Substitutions in an antibody Fv modelled against a MarR family regulator

Target, a MarR family transcriptional regulator from Vibrionaceae: MISGTKIKTFTDNIMAFRELVHDEIHPMQMVAFLEVMSTLPLTVSANHLCERFGISQASASRHCRVLTDRAGPNRKGYDICCWVYEPSDHRTKYLELTEKGRDLVEILNKRFK

Starting antibody Fv: VH: EVQLVESGGGLIQPGGSLRLSCAASGLNLSSYYLHWVRQAPGKGLEWVSVLSYGVIENYADSVKGRFTISRNNSKNTLYLQMNSLRAEDTAIYYCARAELRYFDSWGQGTLVTVSS VL: DIQMTQSPSSVSASVGDRVTITCRASQGIKKYLAWYQQKPGKAPQLLIYAAKNLHSGVPPRFSGSGSGTDFTLTITSLQPEDFASYYCQQSYGHYPLTFGGGTKVEIK

In silico complex, binder last:
Amino acid sequence: MISGTKIKTFTDNIMAFRELVHDEIHPMQMVAFLEVMSTLPLTVSANHLCERFGISQASASRHCRVLTDRAGPNRKGYDICCWVYEPSDHRTKYLELTEKGRDLVEILNKRFK
Amino acid sequence: EVQLVESGGGLIQPGGSLRLSCAASGLNLSSYYLHWVRQAPGKGLEWVSVLSYGVIENYADSVKGRFTISRNNSKNTLYLQMNSLRAEDTAIYYCARAELRYFDSWGQGTLVTVSS
Amino acid sequence: DIQMTQSPSSVSASVGDRVTITCRASQGIKKYLAWYQQKPGKAPQLLIYAAKNLHSGVPPRFSGSGSGTDFTLTITSLQPEDFASYYCQQSYGHYPLTFGGGTKVEIK
Repeated sequence: MISGTKIKTFTDNIMAFRELVHDEIHPMQMVAFLEVMSTLPLTVSANHLCERFGISQASASRHCRVLTDRAGPNRKGYDICCWVYEPSDHRTKYLELTEKGRDLVEILNKRFK
Repeated sequence: EVQLVESGGGLIQPGGSLRLSCAASGLNLSSYYLHWVRQAPGKGLEWVSVLSYGVIENYADSVKGRFTISRNNSKNTLYLQMNSLRAEDTAIYYCARAELRYFDSWGQGTLVTVSS
Repeated sequence: DIQMTQSPSSVSASVGDRVTITCRASQGIKKYLAWYQQKPGKAPQLLIYAAKNLHSGVPPRFSGSGSGTDFTLTITSLQPEDFASYYCQQSYGHYPLTFGGGTKVEIK
């Protein structure tokens, strides 16, 4: 049995991403952001998304970049995540929330509880 | 120098409520991962809750629905609201900071005793 | 949830002894394991992070090793200040964080 209220909440959350971030935000970008919200620090990398969600490395890398302030050369990203390196290993970078990303979480929480 | 000071522990009857506080100095709470970890008398450590990025809460299954983690940035203070307390919640409660994954700063702890 | 099985639960040892404590995770956690030391009446303190790295100020007689599921903490020459309880803790992937059951190192 599925709740009609839960279905509406799910829809409203998807629409909030479109309104607050970008009207063409890709579903995997939403998934990646939610994964950052739900995991321990220094967990979500492009490789993590590949392994967990079964997407290609190129796709994962592209989606991660779009969540940051720079989607590519001379291309602005959404700036809801930023790259962080593990202090002892400068080879792997991970997504963490920016201040804008944290503000988005608070708005989502207020709107769709 | 980072300091974490817990308060608000005490003796309470089963079913009661308490709010623990953790006053922080030498750090900005919004920049770190703040946890509650508890230790029953003579027992091991048990993770209780985290406030990630200052806005995302996670809980151990044993306390879900009864405990609520929160913060007040202007007071630089972390809270743990504990409701429907049970005897098994008796423990020293530590506030702990993780810069990332590992608890590099701990408070002194505050004792909560749940007994008839 | 990832369960951490720590052994032994206690060990009696003398100053100068080599002490080995093991910790096993119920699934692979890569290197994301910490060791904490807790003296009686005190809060825990970080000893080792990322399985093998000594936290600032930790004497070199402490060492950590392992990855995946099996991890070891070794004290190569036990000193009087090392009589304490030791806990491993995993921080891999998703919450919850979990600790091993602890090892009490006692004077013989």

The site centred on the target's Thr39–Thr43 loop, with neighbouring helices, strands and a loop around Glu86. All structures and outcomes described here were computational predictions, and none was measured. Residues are numbered sequentially along each chain, not by an antibody scheme.

In the starting design, light-chain CDR-L3 surrounded target Leu40, heavy-chain CDR-H3 met Pro41 and Leu42, and CDR-H2 lay against Met37, Arg102 and Val105. Each variant was compared with its parent, the best design up to that point.

Introducing heavy-chain I56E and light-chain H94L greatly decreased predicted affinity. Ile56 had rested against target Met37 and Val105, and His94 against Thr39. The variant could not be placed reliably, but a carboxylate would plausibly suit that hydrophobic patch poorly.

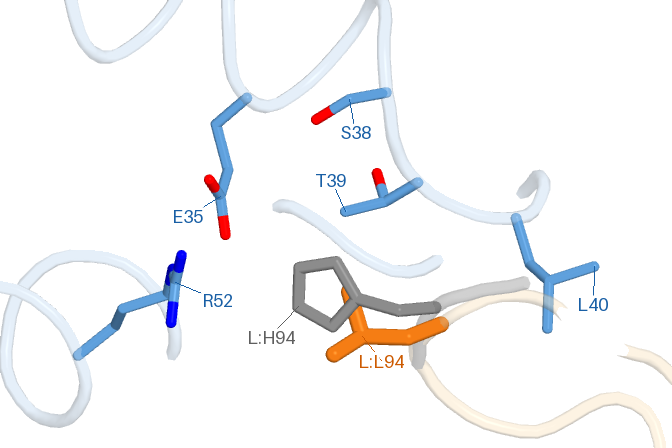
Light-chain H94L near target Glu35, Thr39 and Arg52, with the old side chain gray, the new one orange and target residues blue. Each close-up shows one of several predicted models, with close polar atoms joined by dashes; the discussion ignores those that don't recur across predictions.

Modelling heavy-chain Y33I and Y53T with light-chain Y95K and L97I indicated severely impaired binding. The heavy-chain tyrosines had hydrogen-bonded to target Glu96, while both light-chain residues had covered Leu40. No dependable complex emerged, and the loss could not be assigned to any one substitution.

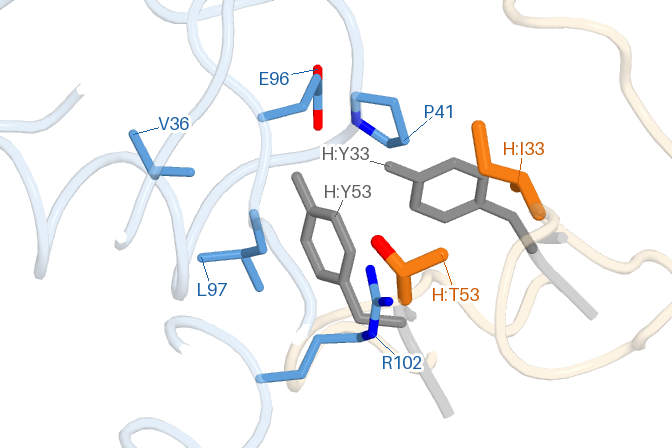
Heavy-chain Y53T and Y33I with target Pro41, Glu96, Leu97 and Arg102.

When heavy-chain V55Q and light-chain H94W were introduced, predicted binding held about steady. Gln55 gave up valine's contact with target Glu106 but hydrogen-bonded to the Arg102 backbone. Trp94 reached beyond Thr39 to His48 and Arg52, suggesting room for a larger ring. The parent was kept.

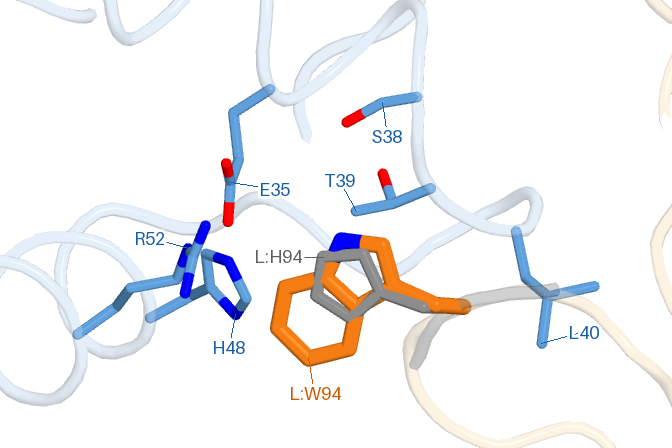
Light-chain H94W with target Thr39, His48 and Arg52.

With light-chain Y92L, G93P, Y95R and L97I, the modelled interaction was badly undermined. All four original residues had bordered target Leu40, and Gly93 had formed a backbone hydrogen bond with it. The binding mode became uncertain. Proline's lack of an amide hydrogen and arginine's charge beside a leucine were both possible causes.

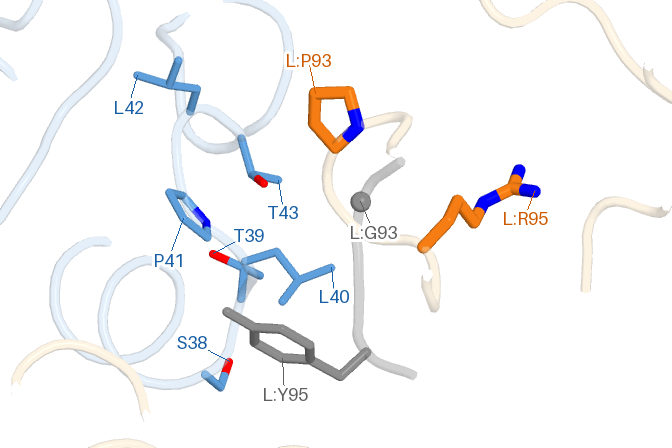
Light-chain G93P and Y95R with target Ser38 through Thr43.

Introducing light-chain Y95G and L97D sharply decreased predicted affinity, leaving no trustworthy placement. Both original side chains had lain against target Leu40. Deleting one and making the other acidic probably stripped that leucine of its nonpolar cover.

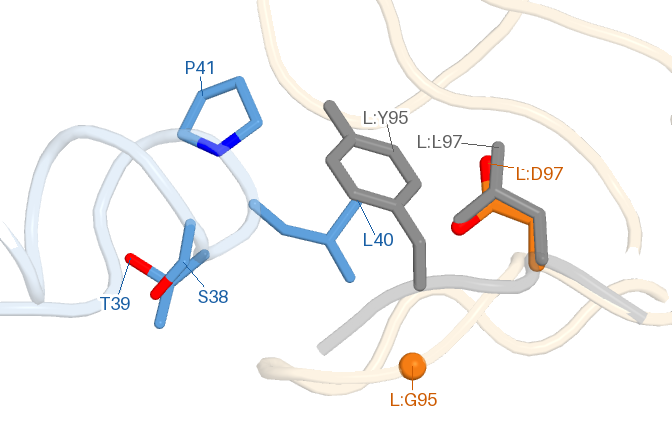
Light-chain Y95G and L97D, overlaid on the parent's pose, with target Thr39, Leu40 and Pro41.

The model indicated improved binding for heavy-chain S31K and Y53N, and this variant became the parent. Position 31 made no stable contact before or after. Asn53 still met target Leu97 and Arg102 but lacked tyrosine's hydrogen bond to Glu96. Elsewhere, light-chain Lys30 gained a salt bridge to target Glu51, and His94 a hydrogen bond to Glu35, so the benefit may have been indirect.

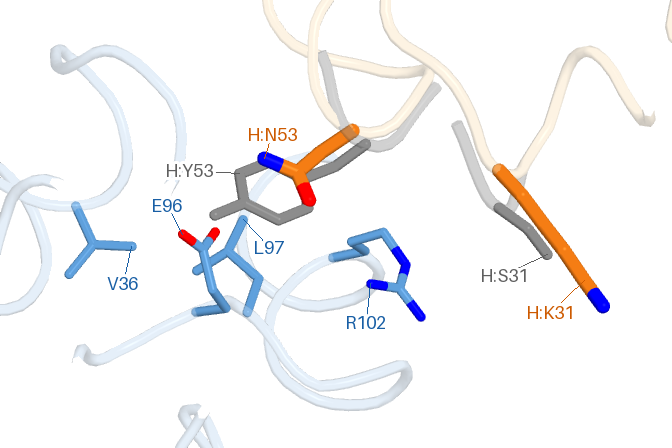
Heavy-chain Y53N and S31K with target Glu96, Leu97 and Arg102.

When heavy-chain N53Y and V55N were introduced with light-chain S91I and H94W, predicted binding declined steeply. Ile91 sat more firmly against target Leu40, but Tyr53 lost the Leu97 contact, and Asn55 left Val105. Trp94 lacked histidine's hydrogen bond to Glu35. Since H94W had been tolerated earlier, the combination or the changed parent probably mattered.

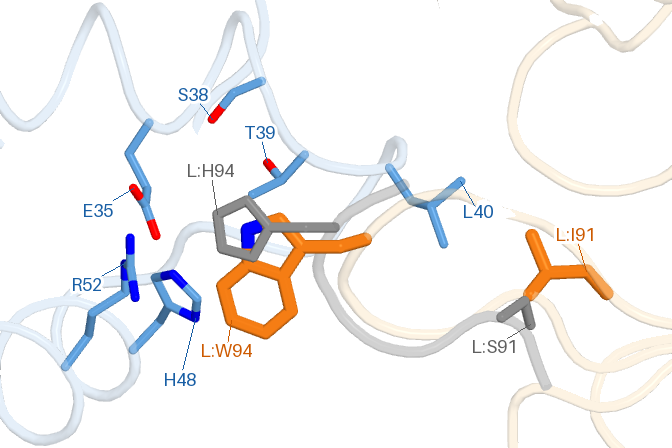
Light-chain H94W and S91I with target Glu35, Leu40, His48 and Arg52.

With light-chain G93I and Y95L, the predicted interaction was weakened. Ile93 kept the backbone bond to target Leu40 and added contact with Thr43, while Leu95 still met Leu40. However, neighbouring His94 lost Glu35 and Ser38, suggesting that the loop sat less well.

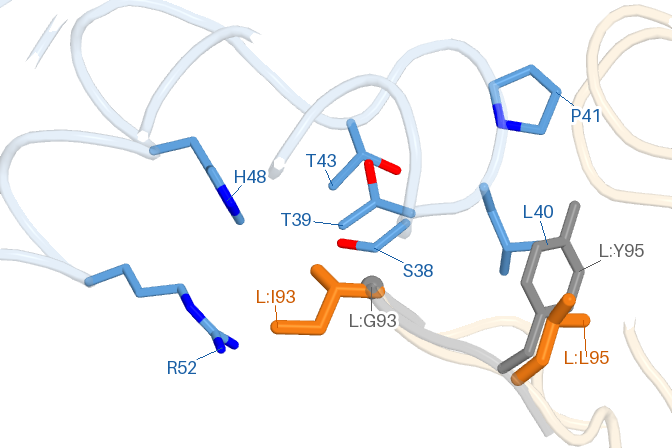
Light-chain G93I and Y95L with target Ser38, Leu40 and Thr43.

Introducing heavy-chain N53W and light-chain L97Q decreased predicted affinity. Trp53 reached only the target residues that asparagine had, Leu97 and Arg102. Gln97 stayed against target Leu40, presumably a poorer match for a polar amide, and the light-chain salt bridge to Glu51 disappeared.

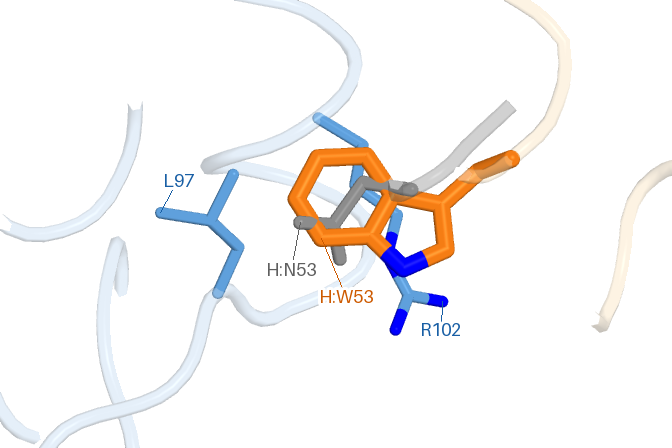
Heavy-chain N53W with target Leu97 and Arg102.

Modelling heavy-chain N53Y and light-chain S91D indicated impaired binding. Tyr53 recovered its hydrogen bond to target Glu96, while Asp91, like serine, only grazed Leu40. The light-chain bonds to Glu51 and Glu35 were lost. Both had also been absent from the starting design, hinting that tyrosine at position 53 favored a different seating.

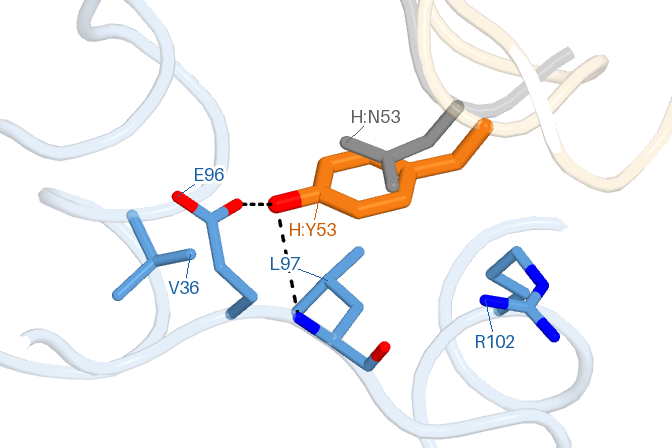
Heavy-chain N53Y with target Glu96, Leu97 and Arg102.

When heavy-chain S52K and V55G were introduced, predicted binding held roughly steady, and the parent was retained. Unlike serine, Lys52 reached the target, hydrogen-bonding to the backbone of Val36, Met37 and Thr39. Gly55 gave up valine's contacts with Val105 and Glu106, so gains and losses may have cancelled.

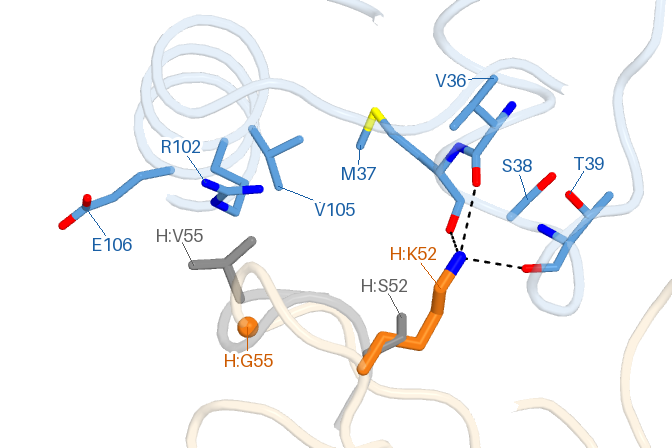
Heavy-chain S52K and V55G with target Val36, Met37, Thr39, Val105 and Glu106.

With heavy-chain A98L and light-chain H94Y, the modelled interaction was reinforced, and both were carried forward. Leu98 brushed target Leu40 and Pro41, which alanine had not reached. Tyr94 kept histidine's hydrogen bond to Glu35 and added bonds to His48 and Arg52. A ring tipped with a hydroxyl, which can both donate and accept, appeared well suited to this polar cluster.

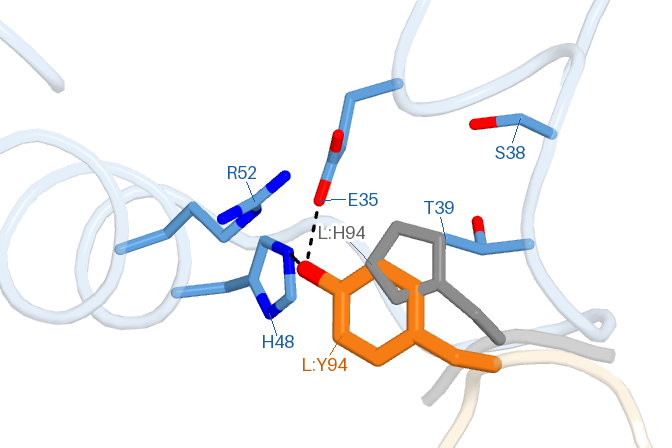
Light-chain H94Y with target Glu35, Thr39, His48 and Arg52.

Introducing heavy-chain I56V and light-chain Y95S greatly decreased predicted affinity, and no reliable structure resulted. Valine only trimmed the side chain facing target Met37 and Val105. Serine removed an entire ring from Leu40, making it the likelier cause.

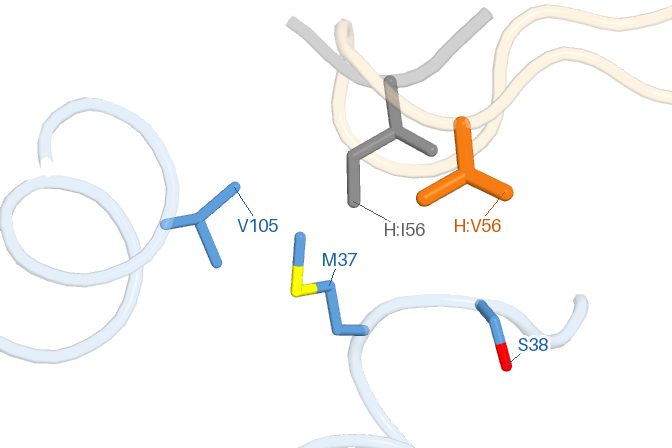
Heavy-chain I56V with target Met37, Ser38 and Val105.

The model indicated impaired binding for heavy-chain S52I with light-chain Y95S. Ser95 scarcely reached target Leu40, whereas Ile52 spread across Ser38, Thr39 and Leu40. The antibody shifted, and heavy-chain Ile56 lost Met37 and Val105. Isoleucine may have partly replaced the missing ring, at the cost of the original fit.

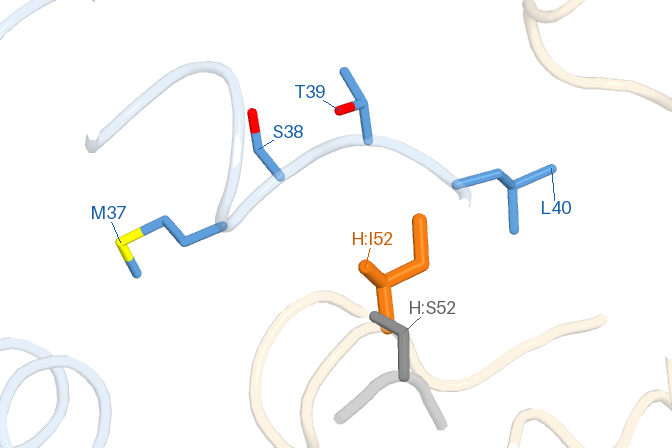
Heavy-chain S52I with target Met37, Ser38, Thr39 and Leu40.

When heavy-chain L34M, I56V, L100Y and F103L were introduced, predicted binding improved, giving a new parent. Positions 34 and 103 had no lasting target contact in either form. Val56 kept target Met37 but lost Val105, and Tyr100 took over leucine's place against Leu42 and Pro87. Heavy-chain Tyr33 and Leu98 closed in on Leu40, which may explain the gain, although no substitution was isolated.

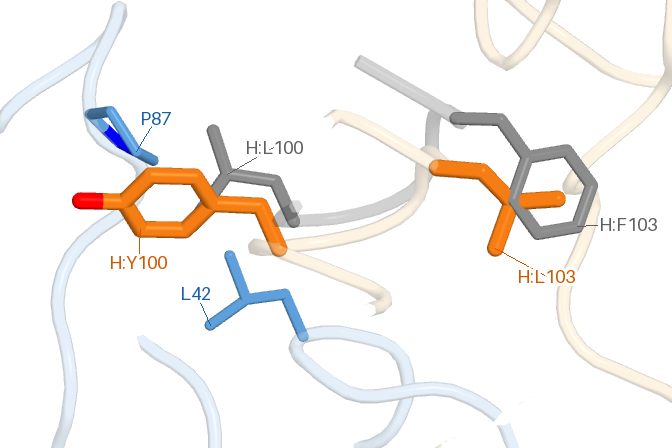
Heavy-chain L100Y and F103L with target Leu42 and Pro87.

With heavy-chain Y33I and light-chain G93F, the predicted interaction was essentially undisturbed, and neither was adopted. Ile33 kept target Pro41 but lost Leu40. Phe93 preserved the backbone bond to Leu40 and reached Thr43 and His48, while light-chain Tyr94 lost His48. The new ring seemed to trade one contact for another.

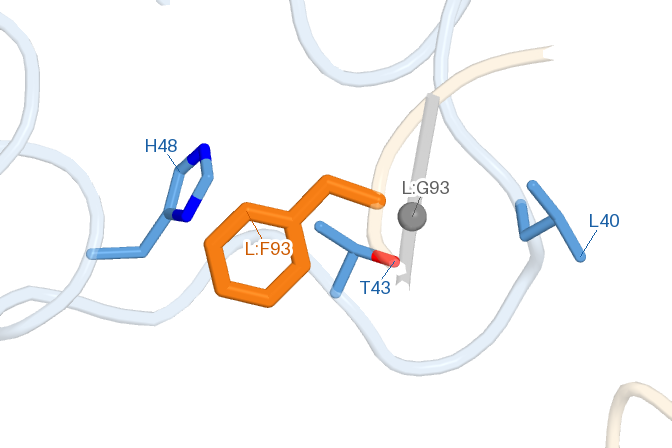
Light-chain G93F with target Leu40, Thr43 and His48.

Introducing heavy-chain S52I and N58Y increased predicted affinity, and both were retained. Where serine had only skimmed target Met37, Ile52 lay against Ser38. Tyr58 covered Ser38 and hydrogen-bonded to its backbone, spanning a gap that asparagine had not. Heavy-chain Tyr33 also gained a bond to the Thr39 backbone. The earlier decline with S52I therefore probably owed more to the accompanying Y95S.

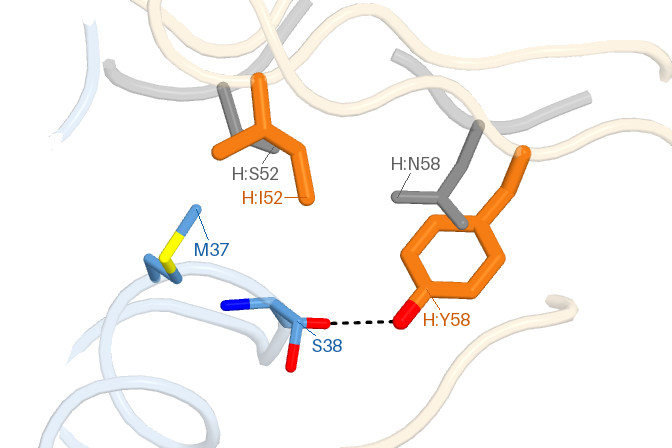
Heavy-chain S52I and N58Y with target Met37 and Ser38.

This variant was the best overall, with a confidently modelled interface and far better predicted binding than the starting design. It carried heavy-chain S31K, L34M, S52I, Y53N, I56V, N58Y, A98L, L100Y and F103L, and light-chain H94Y.

Final design: VH: EVQLVESGGGLIQPGGSLRLSCAASGLNLSKYYMHWVRQAPGKGLEWVSVLINGVVEYYADSVKGRFTISRNNSKNTLYLQMNSLRAEDTAIYYCARLEYRYLDSWGQGTLVTVSS VL: DIQMTQSPSSVSASVGDRVTITCRASQGIKKYLAWYQQKPGKAPQLLIYAAKNLHSGVPPRFSGSGSGTDFTLTITSLQPEDFASYYCQQSYGYYPLTFGGGTKVEIK

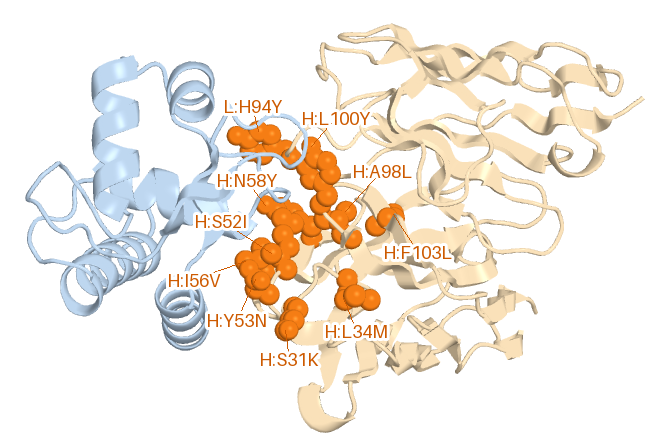
The final complex, with the target pale blue, the binder pale orange and side chains differing from the start as orange spheres.

The predictions favored a nonpolar enclosure for target Leu40 and Pro41, built from light-chain Tyr95 and Leu97 and heavy-chain Tyr33 and Leu98. Around it, light-chain Gly93 and heavy-chain Tyr33, Tyr58 and Arg101 hydrogen-bonded to the target backbone from Ser38 to Leu42. The best design also placed aliphatic heavy-chain residues at 52, 55 and 56 against Ser38 and Val105, and heavy-chain Tyr100 against Leu42 and Pro87. At the polar edges, the predictions favored light-chain Tyr94 for target Glu35, His48 and Arg52, while light-chain Lys31 paired with Glu86.

The clearest change to avoid was replacing light-chain Tyr95 or Leu97, since every variant that did so was predicted to bind worse. Acidic residues beside the hydrophobic patches, proline at light-chain 93 and aromatic replacements for heavy-chain Asn53 also appeared only in poorer variants. Because substitutions were always made in groups, these preferences remained inferences.